User: The target is ammonia monooxygenase from Duganella.

Target sequence: MSTIGRKLDDFGDNQVAFNCPGCGEIHVLAIGPSAAGTPRPVWGFNGNGDAPTFTPSVLSRAGHYIDGDTKECWCTYEARFGRPSPFKCCVCHSFVTDGQIQFLSDCTHALAGKTVPLPDWTKL

Starting binder: GEPYAEFRYYPGKDDEVYVVFITLESGRVRRISNRMPRSEAERWVRHVRSKGIDAEYVRVSELRPR

The two are predicted to dock like this:
């Protein structure tokens, strides 16, 4: 695999990744069909790893935002198990255009409603 | 509304599909995939581990914090 660009990592099998500055997750997007032929969501990609555009939006939900259970979710994990939670309940919803990430207002993180550059991809 | 794609899980069909997680040096765990068959999850984990990152796949039915 040749150069992917500064903002993306190559995940193989027609998939690329970016580091999300809003939620702190890595988002891995398929940009073509799987080699196995298994159905999966596929994003349009402008082919520019230094200034990526993906279509459509990127939406990630976790924890109680999936099923509404606020009693046994990641927010109550530490109280219930006495250990730090491995995950957070969250929504991260964005448009990625020309290397900028625009977070919609439904995000649960501090960059909700803001537009910022995608960070350069570096190892975490 | 505007177009989007999203992660979901559904208890009724979740025993045969997986997601991939990584563990950062800080000890934080991040989900990095949508749902996929086991063979794809194994490939993802192998790929990510080849980059020196701790990774595991988990059945979607087991993701509930219960």
């Amino acid at each position: 695999m040749s150069t992917i660009g500064r903002k993306l990592d190559d995940f193989g099998d027609n998939q690329v990744a970016f580091n999300c500055p809003g939620c702190g997750e890595i988002h891995v997007l398929a940009i073509g069909p799987s080699a196995a032929g298994t159905p999966r969501p596929v994003w349009g990609f402008n082919g520019n790893g230094d200034a990526p555009t993906f279509t459509p939006s990127v939406l990630s939900r976790a924890g109680h935002y999936i099923d509404g259970d606020t009693k046994e979710c990641w927010c109550t994990y530490e109280a219930r198990f006495g250990r730090p939670s491995p995950f957070k309940c969250c929504v991260c919803h964005s448009f990625v255009t020309d290397g900028q990430i625009q977070f919609l207002s439904d995000c649960t993180h501090a960059l909700a409603g803001k537009t910022v550059p995608l960070p350069d991809w570096t190892k975490l | 509304g505007e177009p989007y794609a999203e992660f979901r899980y559904y208890p009724g069909k979740d025993d045969e599909v997986y997601v991939v997680f990584i563990t950062l040096e800080s000890g934080r765990v991040r989900r990095i995939s949508n749902r996929m068959p086991r063979s794809e999850a194994e490939r993802w984990v192998r790929h990510v581990r080849s980059k020196g990152i701790d990774a595991e796949y988990v059945r979607v039915s087991e993701l509930r914090p219960r």

Model: All structures and outcomes here are computed, not measured, and come from comparing predicted interfaces.

User: The first round puts isoleucine in place of Phe7, a binder loop residue that rests on target Ser60 and shares a backbone hydrogen bond with Leu59. For binding, is that an improvement or a regression?

Model: A large predicted improvement, making this the working design. Ile7 keeps the backbone bond and meets target His27, Leu29 and Val58. The binder shifts, adding backbone bonds to target Ile26. The smaller, branched side chain probably fits this largely nonpolar patch better than a ring.

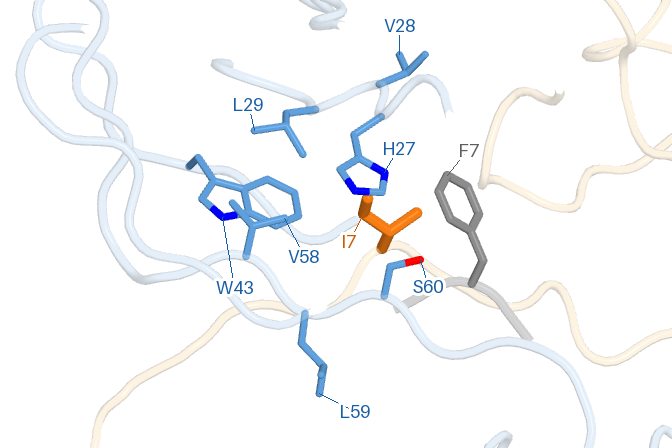
Isoleucine (orange) in place of Phe7 (gray), with target residues including His27, Leu29 and Val58 (blue) and the old binder laid onto the new pose. Dashes in these pictures mark polar contacts in a single prediction; a bond that most other predictions lack is treated as absent in the text.

User: Evaluate methionine in place of Arg35, which forms a salt bridge from a binder loop to target Asp69: better binder, worse or equivalent?

Model: Better, by prediction, and the edit stays. Met35 lies against target Trp74, and the pose adjusts so that binder Ile7 reaches target Trp43. A flexible nonpolar chain on an aromatic ring may be worth more than the salt bridge.

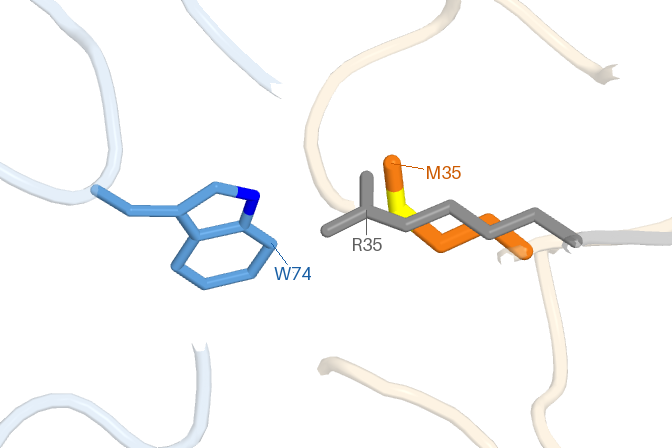
Methionine in place of Arg35, with target Trp74.

User: I'm thinking about leucine in place of Pro3 and asparagine in place of Ser33, both in binder loops. The proline's backbone bonds to target Ser57, and the serine grazes target Glu25. Worth it?

Model: Probably not; binding is predicted to fall. Leu3 meets target Pro41, Trp43 and Pro56, while Asn33 hydrogen-bonds to target Glu25, Ile26 and Ser60. But the binder moves, and its Tyr4 and Ala5 lose packing, which may outweigh those gains. Neither edit can be blamed alone, and both are dropped.

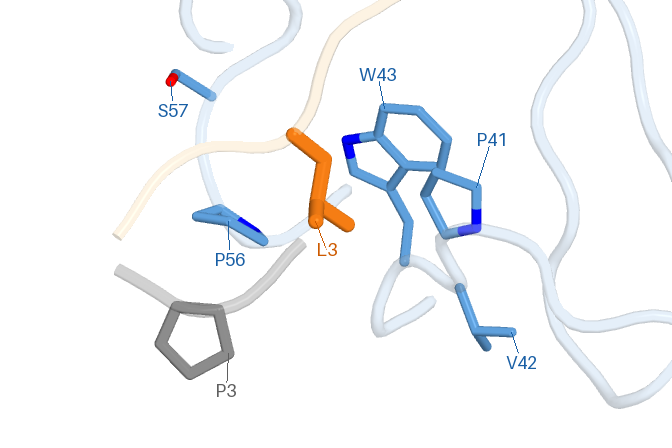
Leucine in place of Pro3, with target Pro41, Trp43 and Pro56.

User: Ala5, in the binder's first strand, touches target Trp43 and Pro56 and pairs with the backbone of Ser57 and Leu59. Is leucine in its place an improvement or a regression?

Model: Neither; it is predicted to perform on par, so alanine stays. Leu5 keeps those contacts and adds target Pro41 and Val42. The backbone pairing may matter more here than side-chain size.

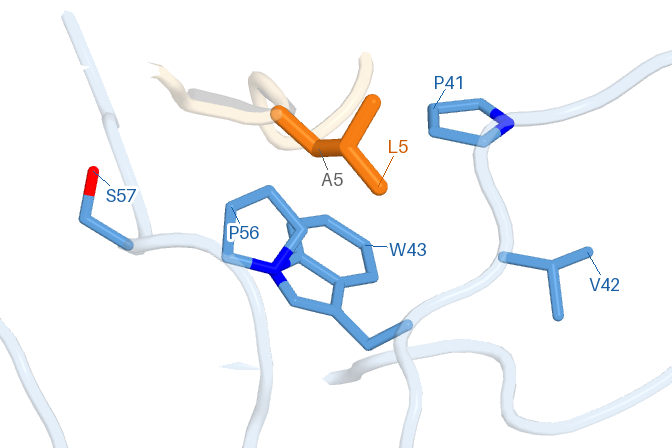
Leucine in place of Ala5, with target Pro41, Val42, Trp43 and Pro56.

User: Evaluate serine in place of Asp14, a binder loop residue lying against target Trp74: better, worse or equivalent?

Model: A worse binder in the predictions, so aspartate remains. Ser14 only brushes target Arg80 and is perhaps too short to reach the tryptophan.

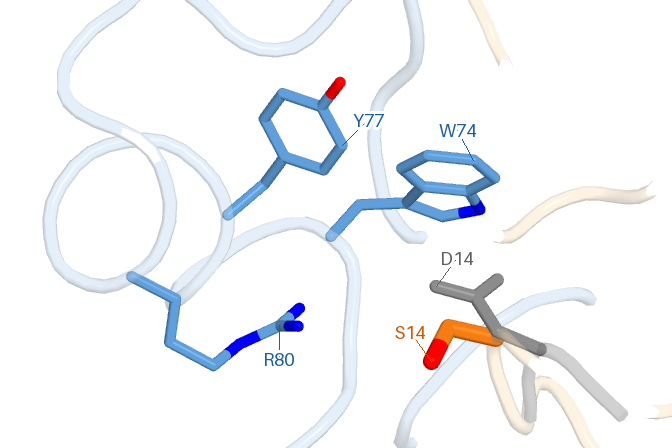
Serine in place of Asp14, with target Trp74, Tyr77 and Arg80.

User: How about glutamine in place of Tyr9 and tyrosine in place of Ser33? In the binder's loops, Tyr9 leans on target Ile66 and Ser33 just reaches target Glu25. Worth it?

Model: No; a steep fall in binding is expected, and the working design stands. Gln9 still touches Ile66. Tyr33 nestles among target Ala62, Ile66, Trp74 and Phe87 and adds hydrogen bonds, but binder Arg30, Ile32 and Asn34 lose bonds to the target. The bulky ring may disturb its neighbours, though the edits cannot be separated.

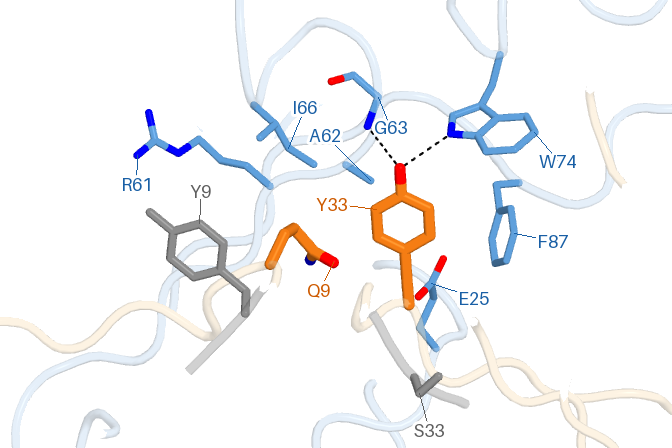
Tyrosine in place of Ser33 and glutamine in place of Tyr9, with target Ala62, Ile66, Trp74 and Phe87.

User: This round puts histidine in place of Asp14 and lysine in place of Ile32, both in binder loops. The aspartate touches target Trp74; the isoleucine packs against target Ile26 and bonds to its backbone. Improvement or regression?

Model: A large predicted regression, so neither is kept. The binder cannot be placed reliably, leaving its new contacts unknown. A charge beside nonpolar Ile26 could be costly, but the histidine may also contribute.

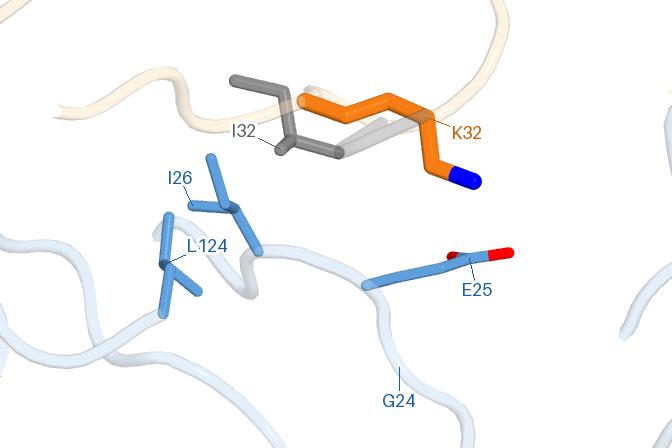
Lysine in place of Ile32, with target Glu25, Ile26 and Leu124.

User: Evaluate lysine in place of Glu2 with valine in place of Pro65, near the binder's ends. The glutamate contacts target Phe95, and the proline skims target Arg83 and Pro84. Better, worse or equivalent?

Model: Equivalent, as modelled, and neither carries forward. Lys2 grazes target Pro56, and Val65 has no lasting partner. Binder Lys13 gains a salt bridge to target Asp67 without evident net benefit. The old side chains probably contribute little.

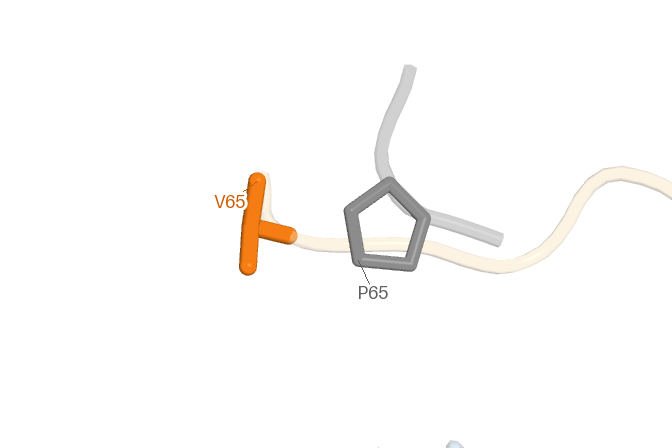
Valine in place of Pro65, with no target residue near enough to draw.

User: Binder loop residue Asn34 hydrogen-bonds to the backbone of target Arg61. Is leucine in its place worth it?

Model: Probably not; predicted binding drops, so asparagine stays. Leu34 touches target Glu25 and Phe87, but its side chain cannot hydrogen-bond. The pose shifts and binder Tyr4 and Ala5 lose packing, suggesting that the asparagine helps position the binder.

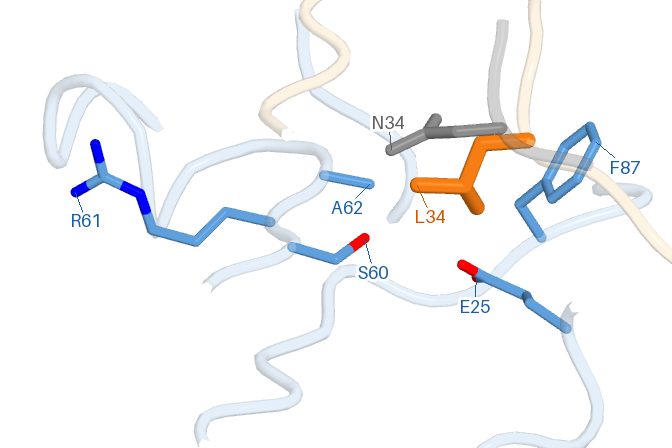
Leucine in place of Asn34, with target Glu25, Arg61 and Phe87.

User: Take proline in place of Glu2 and phenylalanine in place of Val48. The glutamate touches target Phe95, while the valine, in the binder's helix, makes no consistent contact. Improvement or regression?

Model: A predicted improvement, and both enter the working design. Pro2 sits against target Phe95 and Leu104, and binder Pro3 gains a backbone bond with target Ser57. Phe48 reaches target Phe11, Ile26 and Trp121. Both edits add nonpolar packing, so either could be responsible.

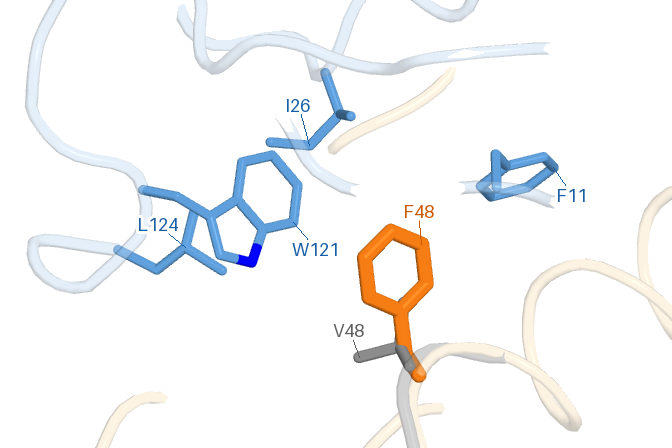
Phenylalanine in place of Val48, with target Phe11, Ile26 and Trp121.

User: Evaluate tryptophan in place of that Pro2, with serine in place of His47, a binder helix residue that hydrogen-bonds to target Asp9 and touches Phe11. Better, worse or equivalent?

Model: Worse for computed binding, so both are discarded. Trp2 keeps target Phe95 but loses Leu104, and binder Pro3's new backbone bond disappears. Ser47 keeps target Phe11 but loses Asp9. Losses at either site could explain the result.

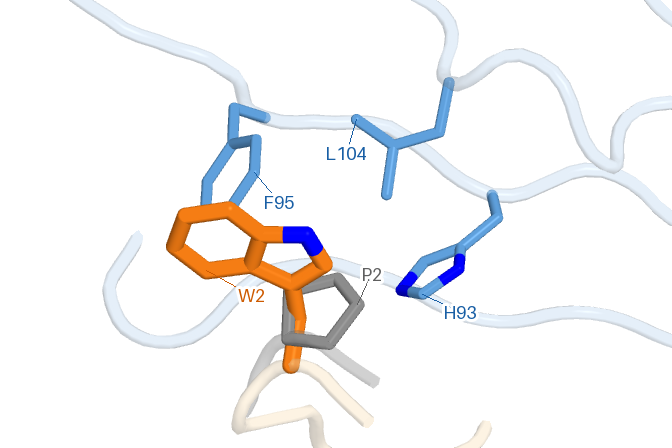
Tryptophan in place of Pro2, with target His93, Phe95 and Leu104.

User: I'm thinking about leucine in place of Phe21, in the binder's second strand, and asparagine in place of Ser26, in a loop. Neither old residue contacts the target consistently. Worth it?

Model: Not for binding; no change is expected, and the working design stands. Binder Asn34 picks up target Ala62, but the new residues also stay clear of the target, which probably explains the tolerance.

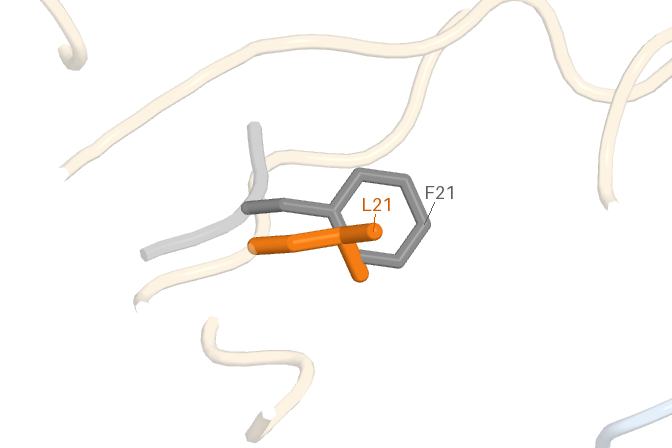
Leucine in place of Phe21, with no target residue near enough to draw.

User: Now the binder gets asparagine in place of Tyr9 and glycine in place of Phe48. The tyrosine touches target Ile66, and the phenylalanine touches target Phe11, Ile26 and Trp121. Improvement or regression?

Model: An improvement, according to the predictions, and both carry forward. Asn9 still meets Ile66, while Gly48 gives up the ring's packing. The contacts don't explain the gain, and neither edit is isolated, but a ring at position 48 appears dispensable.

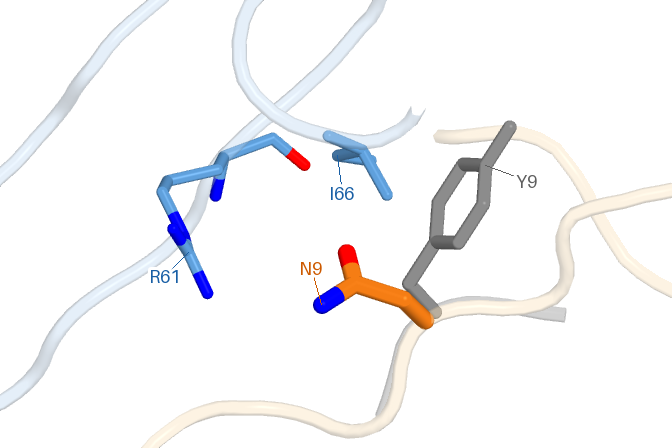
Asparagine in place of Tyr9, with target Arg61 and Ile66.

User: Evaluate phenylalanine in place of Tyr4, which lies in the binder's first strand against target Ser57 and Leu59: better, worse or equivalent?

Model: A worse binder, as modelled, so tyrosine remains. Phe4 touches the same residues, so the contacts offer no explanation. The hydroxyl might suit a partly exposed site.

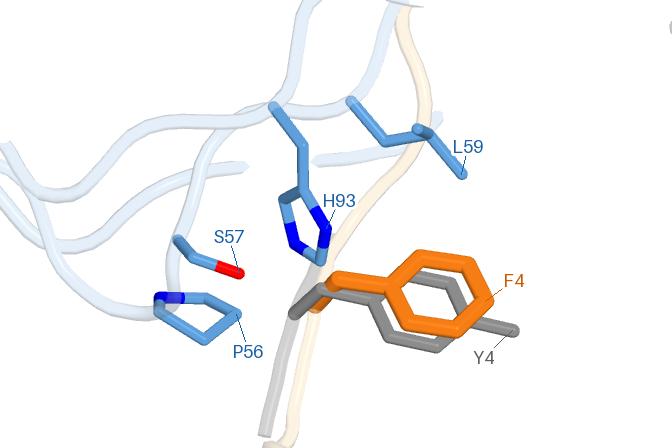
Phenylalanine in place of Tyr4, with target Ser57, Leu59 and His93.

User: What about serine in place of Leu24, in the binder's second strand, which only brushes target Leu124? Worth it?

Model: No; binding is predicted to fall sharply, and leucine stays. Ser24 settles against Leu124, but the pose shifts. Binder Arg30 loses its hydrogen bonds to target Asn19 and Gly24, and binder Arg31 trades its salt bridge with target Glu25 for a bond to Asn19. The leucine may support the fold that positions those arginines.

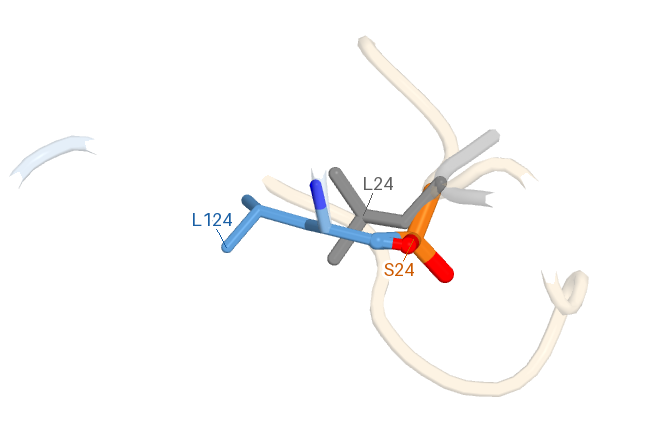
Serine in place of Leu24, with target Leu124.

User: Glu6, in the binder's first strand, touches target Leu59 and forms a salt bridge with Arg61. Is glutamine in its place an improvement or a regression?

Model: A large predicted regression, so it is not kept. Gln6 still touches Leu59 and hydrogen-bonds to Arg61. With the shape nearly unchanged, the missing negative charge is the likely cause.

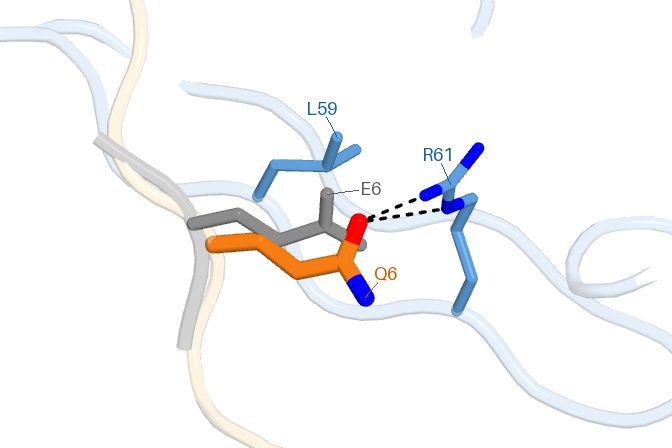
Glutamine in place of Glu6, with target Leu59 and Arg61.

User: Which design ranks best overall?

Model: The working design from round thirteen, which differs from the start by Pro2, Ile7, Asn9, Met35 and Gly48. Its predicted binding is far better than the start's, and its interface is modelled with confidence.

Final sequence: GPPYAEIRNYPGKDDEVYVVFITLESGRVRRISNMMPRSEAERWVRHGRSKGIDAEYVRVSELRPR

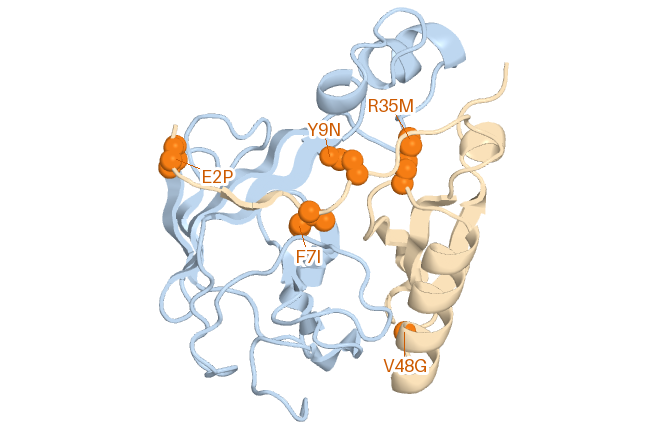
The whole final complex, with the target pale blue, the binder pale orange and side chains that differ from the start as orange spheres.

User: What does this target want from a binder?

Model: The predictions favor a binder strand paired with the target's backbone at Ser57 and Leu59. Along that stretch they prefer tyrosine at position 4, a negative charge at 6 facing target Arg61, and a branched nonpolar side chain at 7 against target His27, Trp43 and Val58. Alanine suffices at 5.

A second stretch uses binder Arg30 and Arg31 for polar contacts with target Asn19, Gly24 and Glu25. It continues with nonpolar Ile32 on target Ile26, Asn34 bonding to the backbone of target Arg61, and Met35 on target Trp74 and Phe87. In the binder's helix, Trp44 and His47 cover target Phe11, while His47 and Lys51 engage target Asp9. Binder Pro2, Asn9 and Gly48 are favored only as parts of paired edits.

The predictions disfavor neutralizing binder Glu6, replacing Asn34 with leucine, and shrinking Asp14 or Leu24 to serine. Larger residues at 33 and lysine at 32 are also suspect, though seen only in pairs. Extra contacts tend not to pay when they displace existing hydrogen bonds or strand packing.